Client: The target is leucine-rich repeat-containing protein 40-like isoform X2 from Pectinidae, possibly just one domain of it: MAAEAALVAQRLQEAQENNKIELNMSDNKLSEFPEEMSEMTDIQTLDISKNQFTCLPDVVYQYSKLHRLKLDHNHISDIDVERLIQMSSLQEVDLRGNPLSPEAKCRLQESSIKVLLDRPEEGDS

The starting design is this nanobody: QVQLVESGGGLVQPRGSLRLSCAASGFTFSRYQMSWYRQAPGKEREMVSTISISGRHTNYSDSVKGRFTISRDNAKNTVYLHMNSLKPEDTAVYYCNANSAEYDPWGQGTQVTVSS

Predicted structure:
């Protein structure tokens, strides 16, 4: 807990100080965003993979310059698919290793966003 | 088993055109987005274009927008890349892939060479 929080704070400070457009917060046992994330509006690449999110934090939908979003290996089951699809800058999203509904998977794949999803299980029918 | 077989590459003059094809088998093709990638010598594989499951929605890298067109034929399990206004920097091996888990196979690719 304390070590993960310290690492997260360091990565946020480095991104802010260096005007970085890429932020990697992967593998930190996060389930919610630090408040500082709401002010990082220039992010183009966000990696929050391998954390403990159950939903996509609302602030992500406000990143108007976001191109790539890595969400793989979380516990996301609650995602506003239509809102995600309407993010005009978003080109790629990785959602592998999340418990998404079949309906969400289908809707995401009928969009202009490149969506990485788990392979369908053999015998789905 | 999943198989992806790219074809249609070749040597072409600048400003020329080529049509690439990718025949897919071993999975339910119509349930997957398909993408084209390319890899030039000494460079990492990069995404070129992606097409939705119905074919209605497409996405292109900035380097090919307006010049390349992706399409698919779900009845033939085939995805295409129509390349127009080719440039020497388009020289690469081109691959198709289904947008799915890390276990997606890659085909052999098809070489596109644009003479300088």

How does it sit on the target?

Consultant: Every structure and binding outcome here comes from prediction, and none is measured. Numbering runs sequentially along each chain, without an antibody scheme.

The nanobody lies along the target from Q109 to P120. In CDR2, S52 and S54 hydrogen-bond to target E110, and R56 forms a salt bridge with it. Binder Q33 and N59 hydrogen-bond to nearby target backbone, while binder Y37, T50 and N99 surround target K114. In CDR3, A101 pairs its backbone with that of target L117.

Client: What does S52I do in CDR2?

Consultant: It is expected to hurt badly. The serine sits against target E110 and hydrogen-bonds to it, whereas the isoleucine variant has no reliable predicted placement. Losing the hydroxyl and adding bulk could both matter.

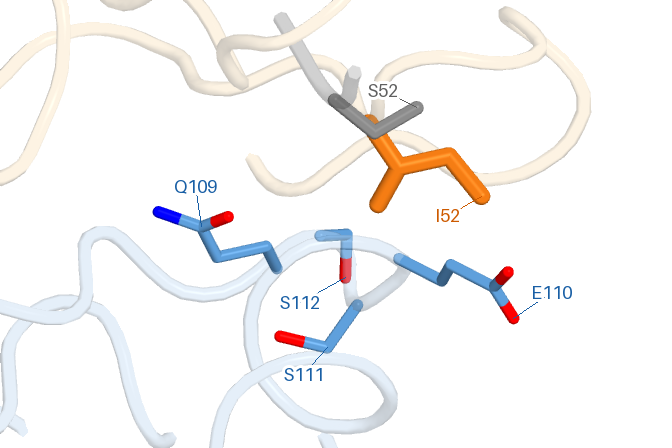
S52I near target Q109 to S112, with the old side chain gray, the new one orange and target residues blue. In every panel, a dashed line is a polar contact in that particular model; only those that persist from model to model count as bonds in the text.

Client: And S52Y?

Consultant: This too is expected to hurt greatly, and the binding arrangement becomes uncertain. Tyrosine has a hydroxyl, but at the far end of a large ring, so it probably cannot reproduce serine's bond to target E110.

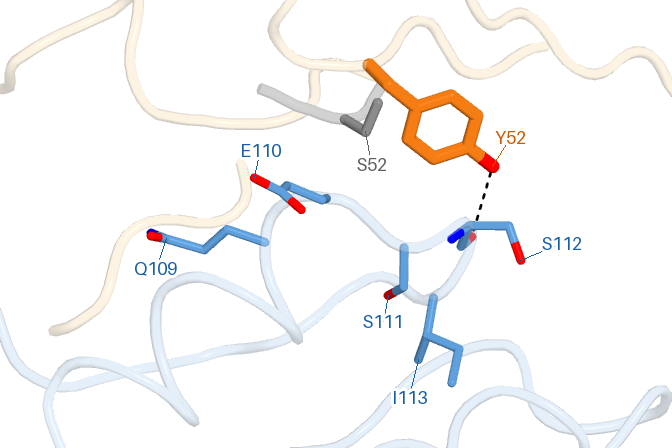
S52Y beside target Q109 to I113.

Client: What about S52V?

Consultant: Valine is also expected to hurt severely, so the starting design remains the incumbent. There is no dependable complex to inspect. Since valine is only modestly larger than serine, I infer that the site needs the hydrogen bond to target E110, very little bulk, or both.

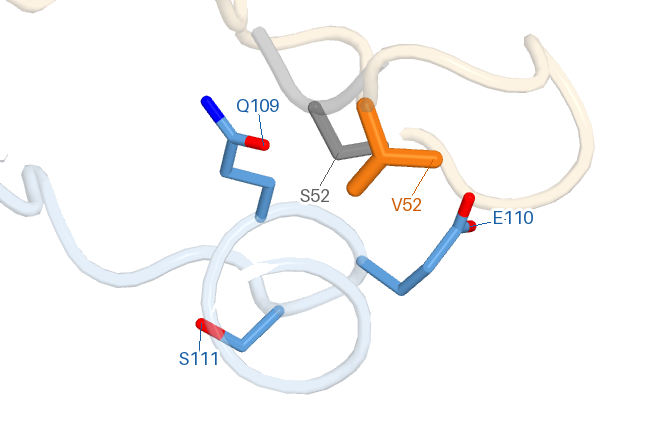
S52V with target Q109, E110 and S111.

Client: Suppose a variant combines T50N in CDR2 with S100Q, A101Y and D104G in CDR3.

Consultant: Together they are expected to help, and all four enter the new incumbent. Where S100 only grazes the target, the longer Q100 rests against target L117, D118 and R119. N50 keeps threonine's contact with target K114. Position 101 loses its backbone bond to target L117, and neither Y101 nor G104 has a steady contact here. Binder Q33 also loses its bond to target S111. Glutamine's reach is a plausible source of the gain, but no edit can be credited alone.

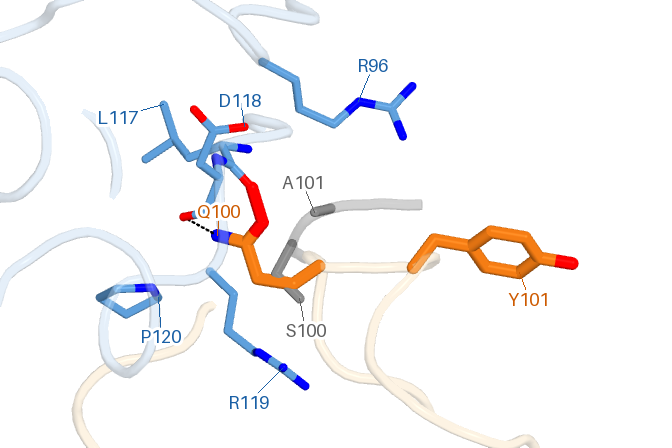
S100Q and A101Y near target R96 and L117 to P120.

Client: How about F27E and Y32W in CDR1, with E102W and Y103R in CDR3?

Consultant: That set is expected to hurt, and it is dropped. W32 lies against target P120 as the tyrosine does, and W102 gains contact with target R96, but E27 and R103 find no lasting partner. Meanwhile, binder Q100 comes away from target L117 and D118. That loss may outweigh the new contact, though the responsible edit is unclear.

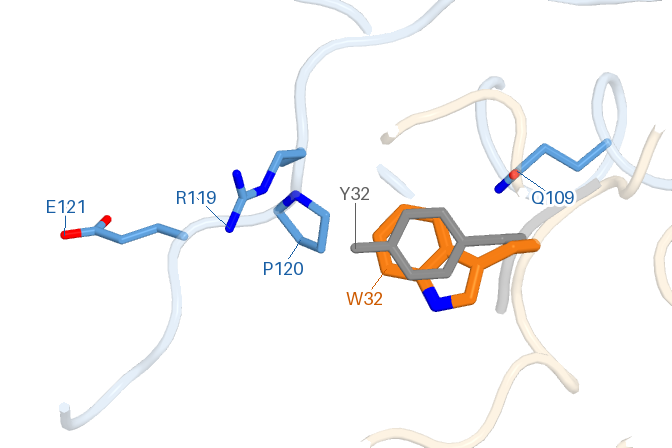
Y32W with target Q109, R119, P120 and E121.

Client: What if CDR2 takes N50W, S52H, R56T and N59D?

Consultant: The combination is expected to hurt heavily, and the incumbent stands. The original residues touch target K114, bond to E110 and hold the backbone of S112; the variant cannot be placed with confidence. Replacing S52 fits the earlier pattern, but the bulky tryptophan or the more negative charge near target E110 might also contribute.

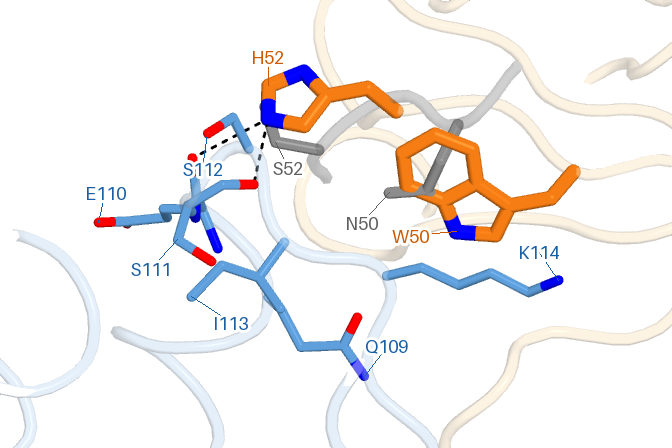
S52H and N50W alongside target Q109 to K114.

Client: How does S35E, in CDR1, fare?

Consultant: It is expected to hurt a great deal. Serine only brushes target K114, while glutamate presses against it and forms a salt bridge. However, binder N50 and N99 both lose their contact with that lysine. The charge pair apparently comes at the cost of a better surrounding fit.

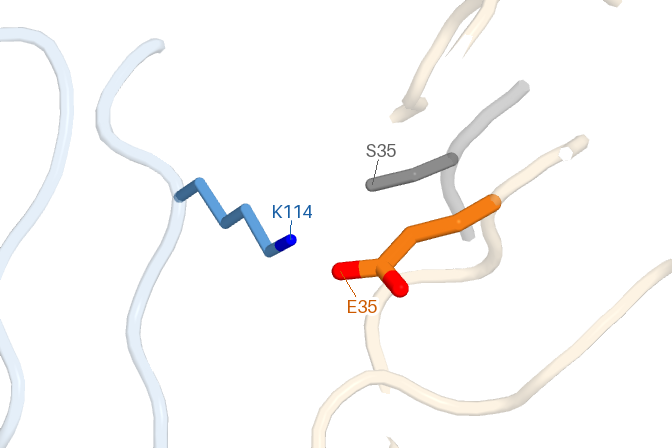
S35E next to target K114.

Client: And R56Y in CDR2?

Consultant: It is expected to make little difference, so arginine stays. The salt bridge to target E110 gives way to a faint contact, and binder Q100 loses touch with target D118. New hydrogen bonds, from binder Y32 to target D124 and binder H57 to the backbone of target E110, may compensate. The salt bridge seems dispensable.

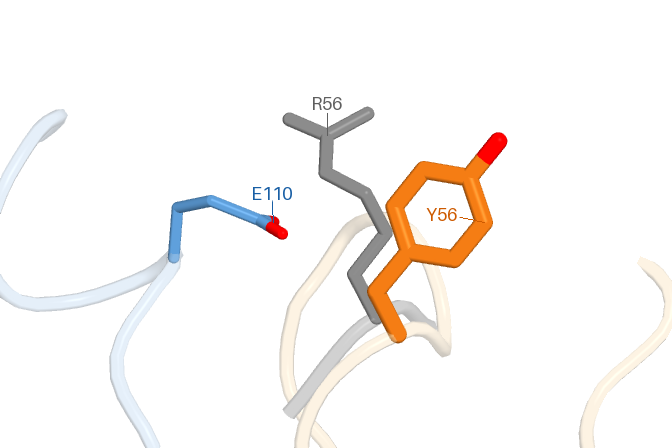
R56Y beside target E110.

Client: What happens with F27H in CDR1?

Consultant: This edit is expected to hurt. Neither residue consistently touches the target, and although binder Q100 loses contact with target D118, the contacts offer no direct explanation. Phenylalanine may support the loop's shape from within.

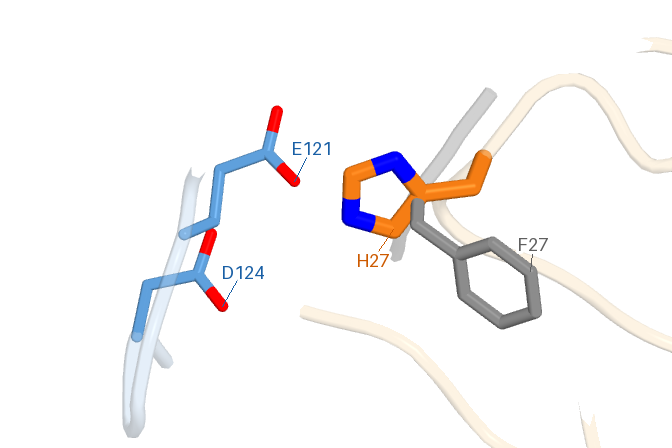
F27H with target E121 and D124.

Client: What about H57Y in CDR2?

Consultant: Tyrosine is expected to help, and it joins the incumbent. Both rings lie against target E110, S111 and S112, so no new partner accounts for the gain. The larger ring may simply cover this loop better.

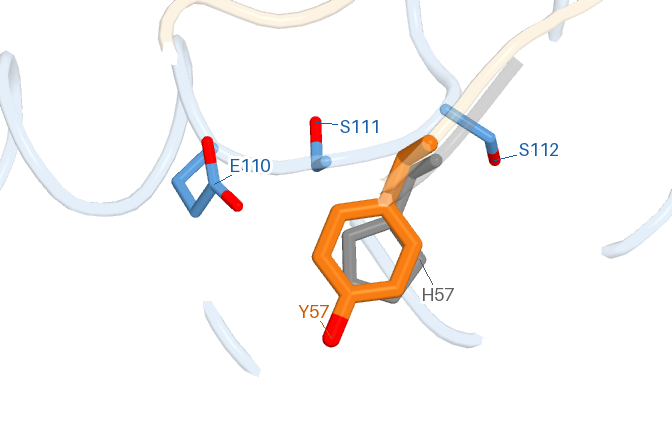
H57Y near target E110, S111 and S112.

Client: And I53T, in the same binder loop?

Consultant: It is expected to help and is carried forward. Threonine preserves the backbone pairing and side-chain contact with target Q109. Where isoleucine merely leans on target E110, threonine hydrogen-bonds to it, which plausibly suits a carboxylate better while keeping a branched shape. Binder Q100 also gains a backbone hydrogen bond to target R119.

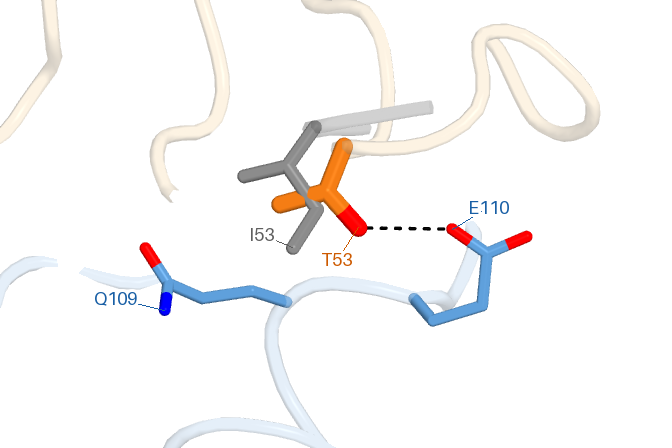
I53T with target Q109 and E110.

Client: How does R56K compare?

Consultant: No real change is expected, and the incumbent keeps R56. In this background arginine already has only a glancing contact with target E110, and lysine does the same, so there seems little to lose or gain.

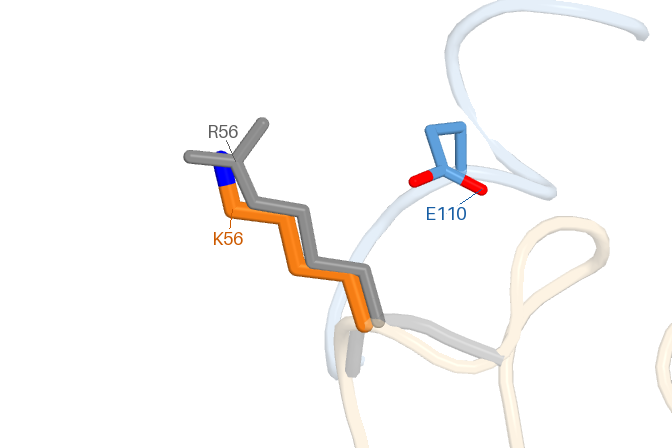
R56K next to target E110.

Client: What does Y101F do in CDR3?

Consultant: It is expected to be roughly neutral, so tyrosine remains. In the current incumbent Y101 rests against target R119, and phenylalanine does too. That suggests the ring supplies the contact and the hydroxyl adds little.

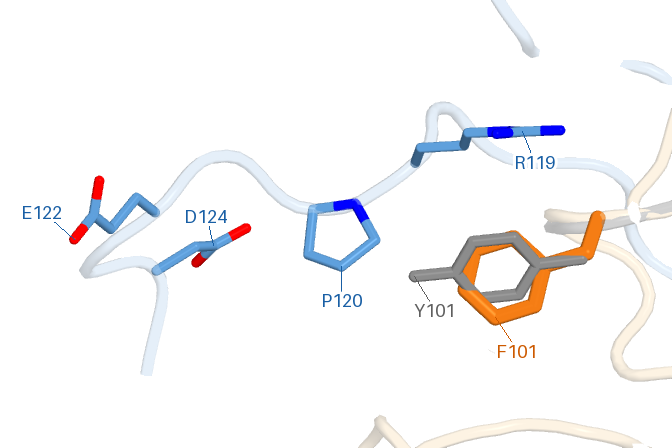
Y101F near target R119, P120, E122 and D124.

Client: And Q100K next door?

Consultant: Lysine is expected to hurt sharply. Glutamine hydrogen-bonds to target Q109, lies against L117 and R119, and bonds to R119 through its backbone. Lysine only skims target D118. Binder G104 also loses the backbone bond it now makes to target R119, although binder E102 gains contact with target L116. A positive charge may sit poorly beside that arginine, and lysine cannot mimic an amide's hydrogen bonding.

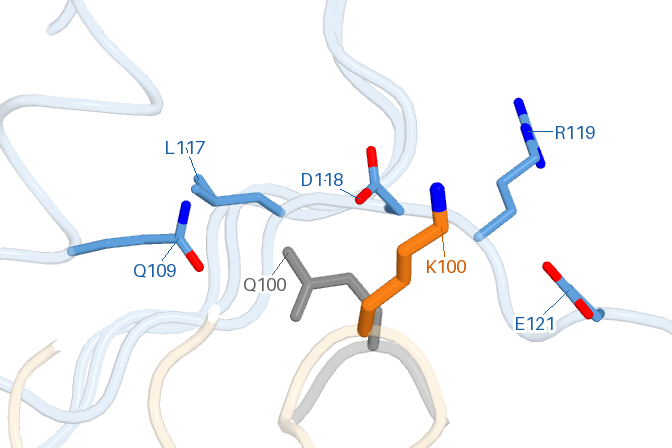
Q100K with target Q109, L117, D118, R119 and E121.

Client: What about S35Y in CDR1?

Consultant: That is expected to hurt substantially. Despite its size, tyrosine makes only marginal contact with target K114 and V115, little more than serine does. Binder N99 loses target K114, and binder Q100 loses target Q109 and L117, while T53 gains a backbone bond to target E110. Taken with S35E, this suggests that larger side chains here disturb their neighbours.

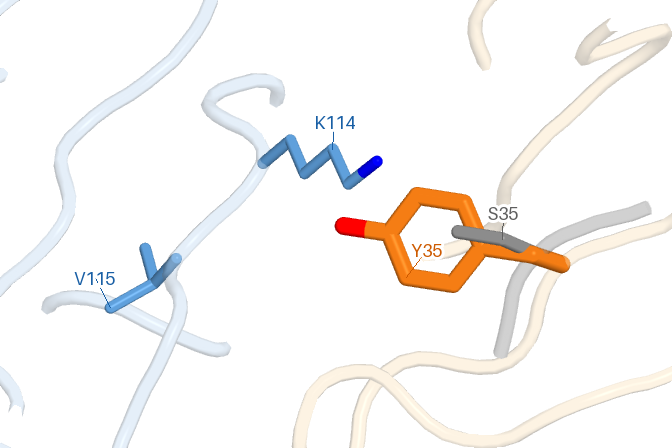
S35Y beside target K114 and V115.

Client: Which design comes out best?

Consultant: The incumbent carrying T50N, I53T, H57Y, S100Q, A101Y and D104G. Its interface is confidently predicted, and together the edits are expected to help greatly relative to the start: QVQLVESGGGLVQPRGSLRLSCAASGFTFSRYQMSWYRQAPGKEREMVSNISTSGRYTNYSDSVKGRFTISRDNAKNTVYLHMNSLKPEDTAVYYCNANQYEYGPWGQGTQVTVSS

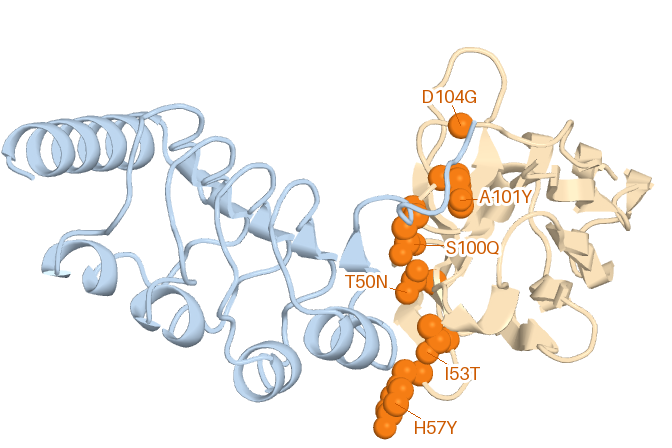
The final complex, with the target pale blue, the binder pale orange and side chains that differ from the start as orange spheres.

Client: So what does this target want from a binder?

Consultant: The predictions favor small hydroxyl side chains around target E110, supplied by binder S52, T53 and S54, with tyrosine at 57 covering the adjoining target loop. The amides of binder Q33, N59 and N99 hold the target's backbone. Target K114 is enclosed by binder Y37, M47, N50 and N99, with a salt bridge from E102. Binder position 100 suits a neutral glutamine reaching target Q109, L117 and R119, and either tyrosine or phenylalanine serves at 101. Position 56 appears tolerant.

They also favor keeping F27 and S35, and avoiding hydrophobic or bulky replacements for S52 and lysine at 100. Even a new salt bridge can be a poor trade if it displaces the contacts around it.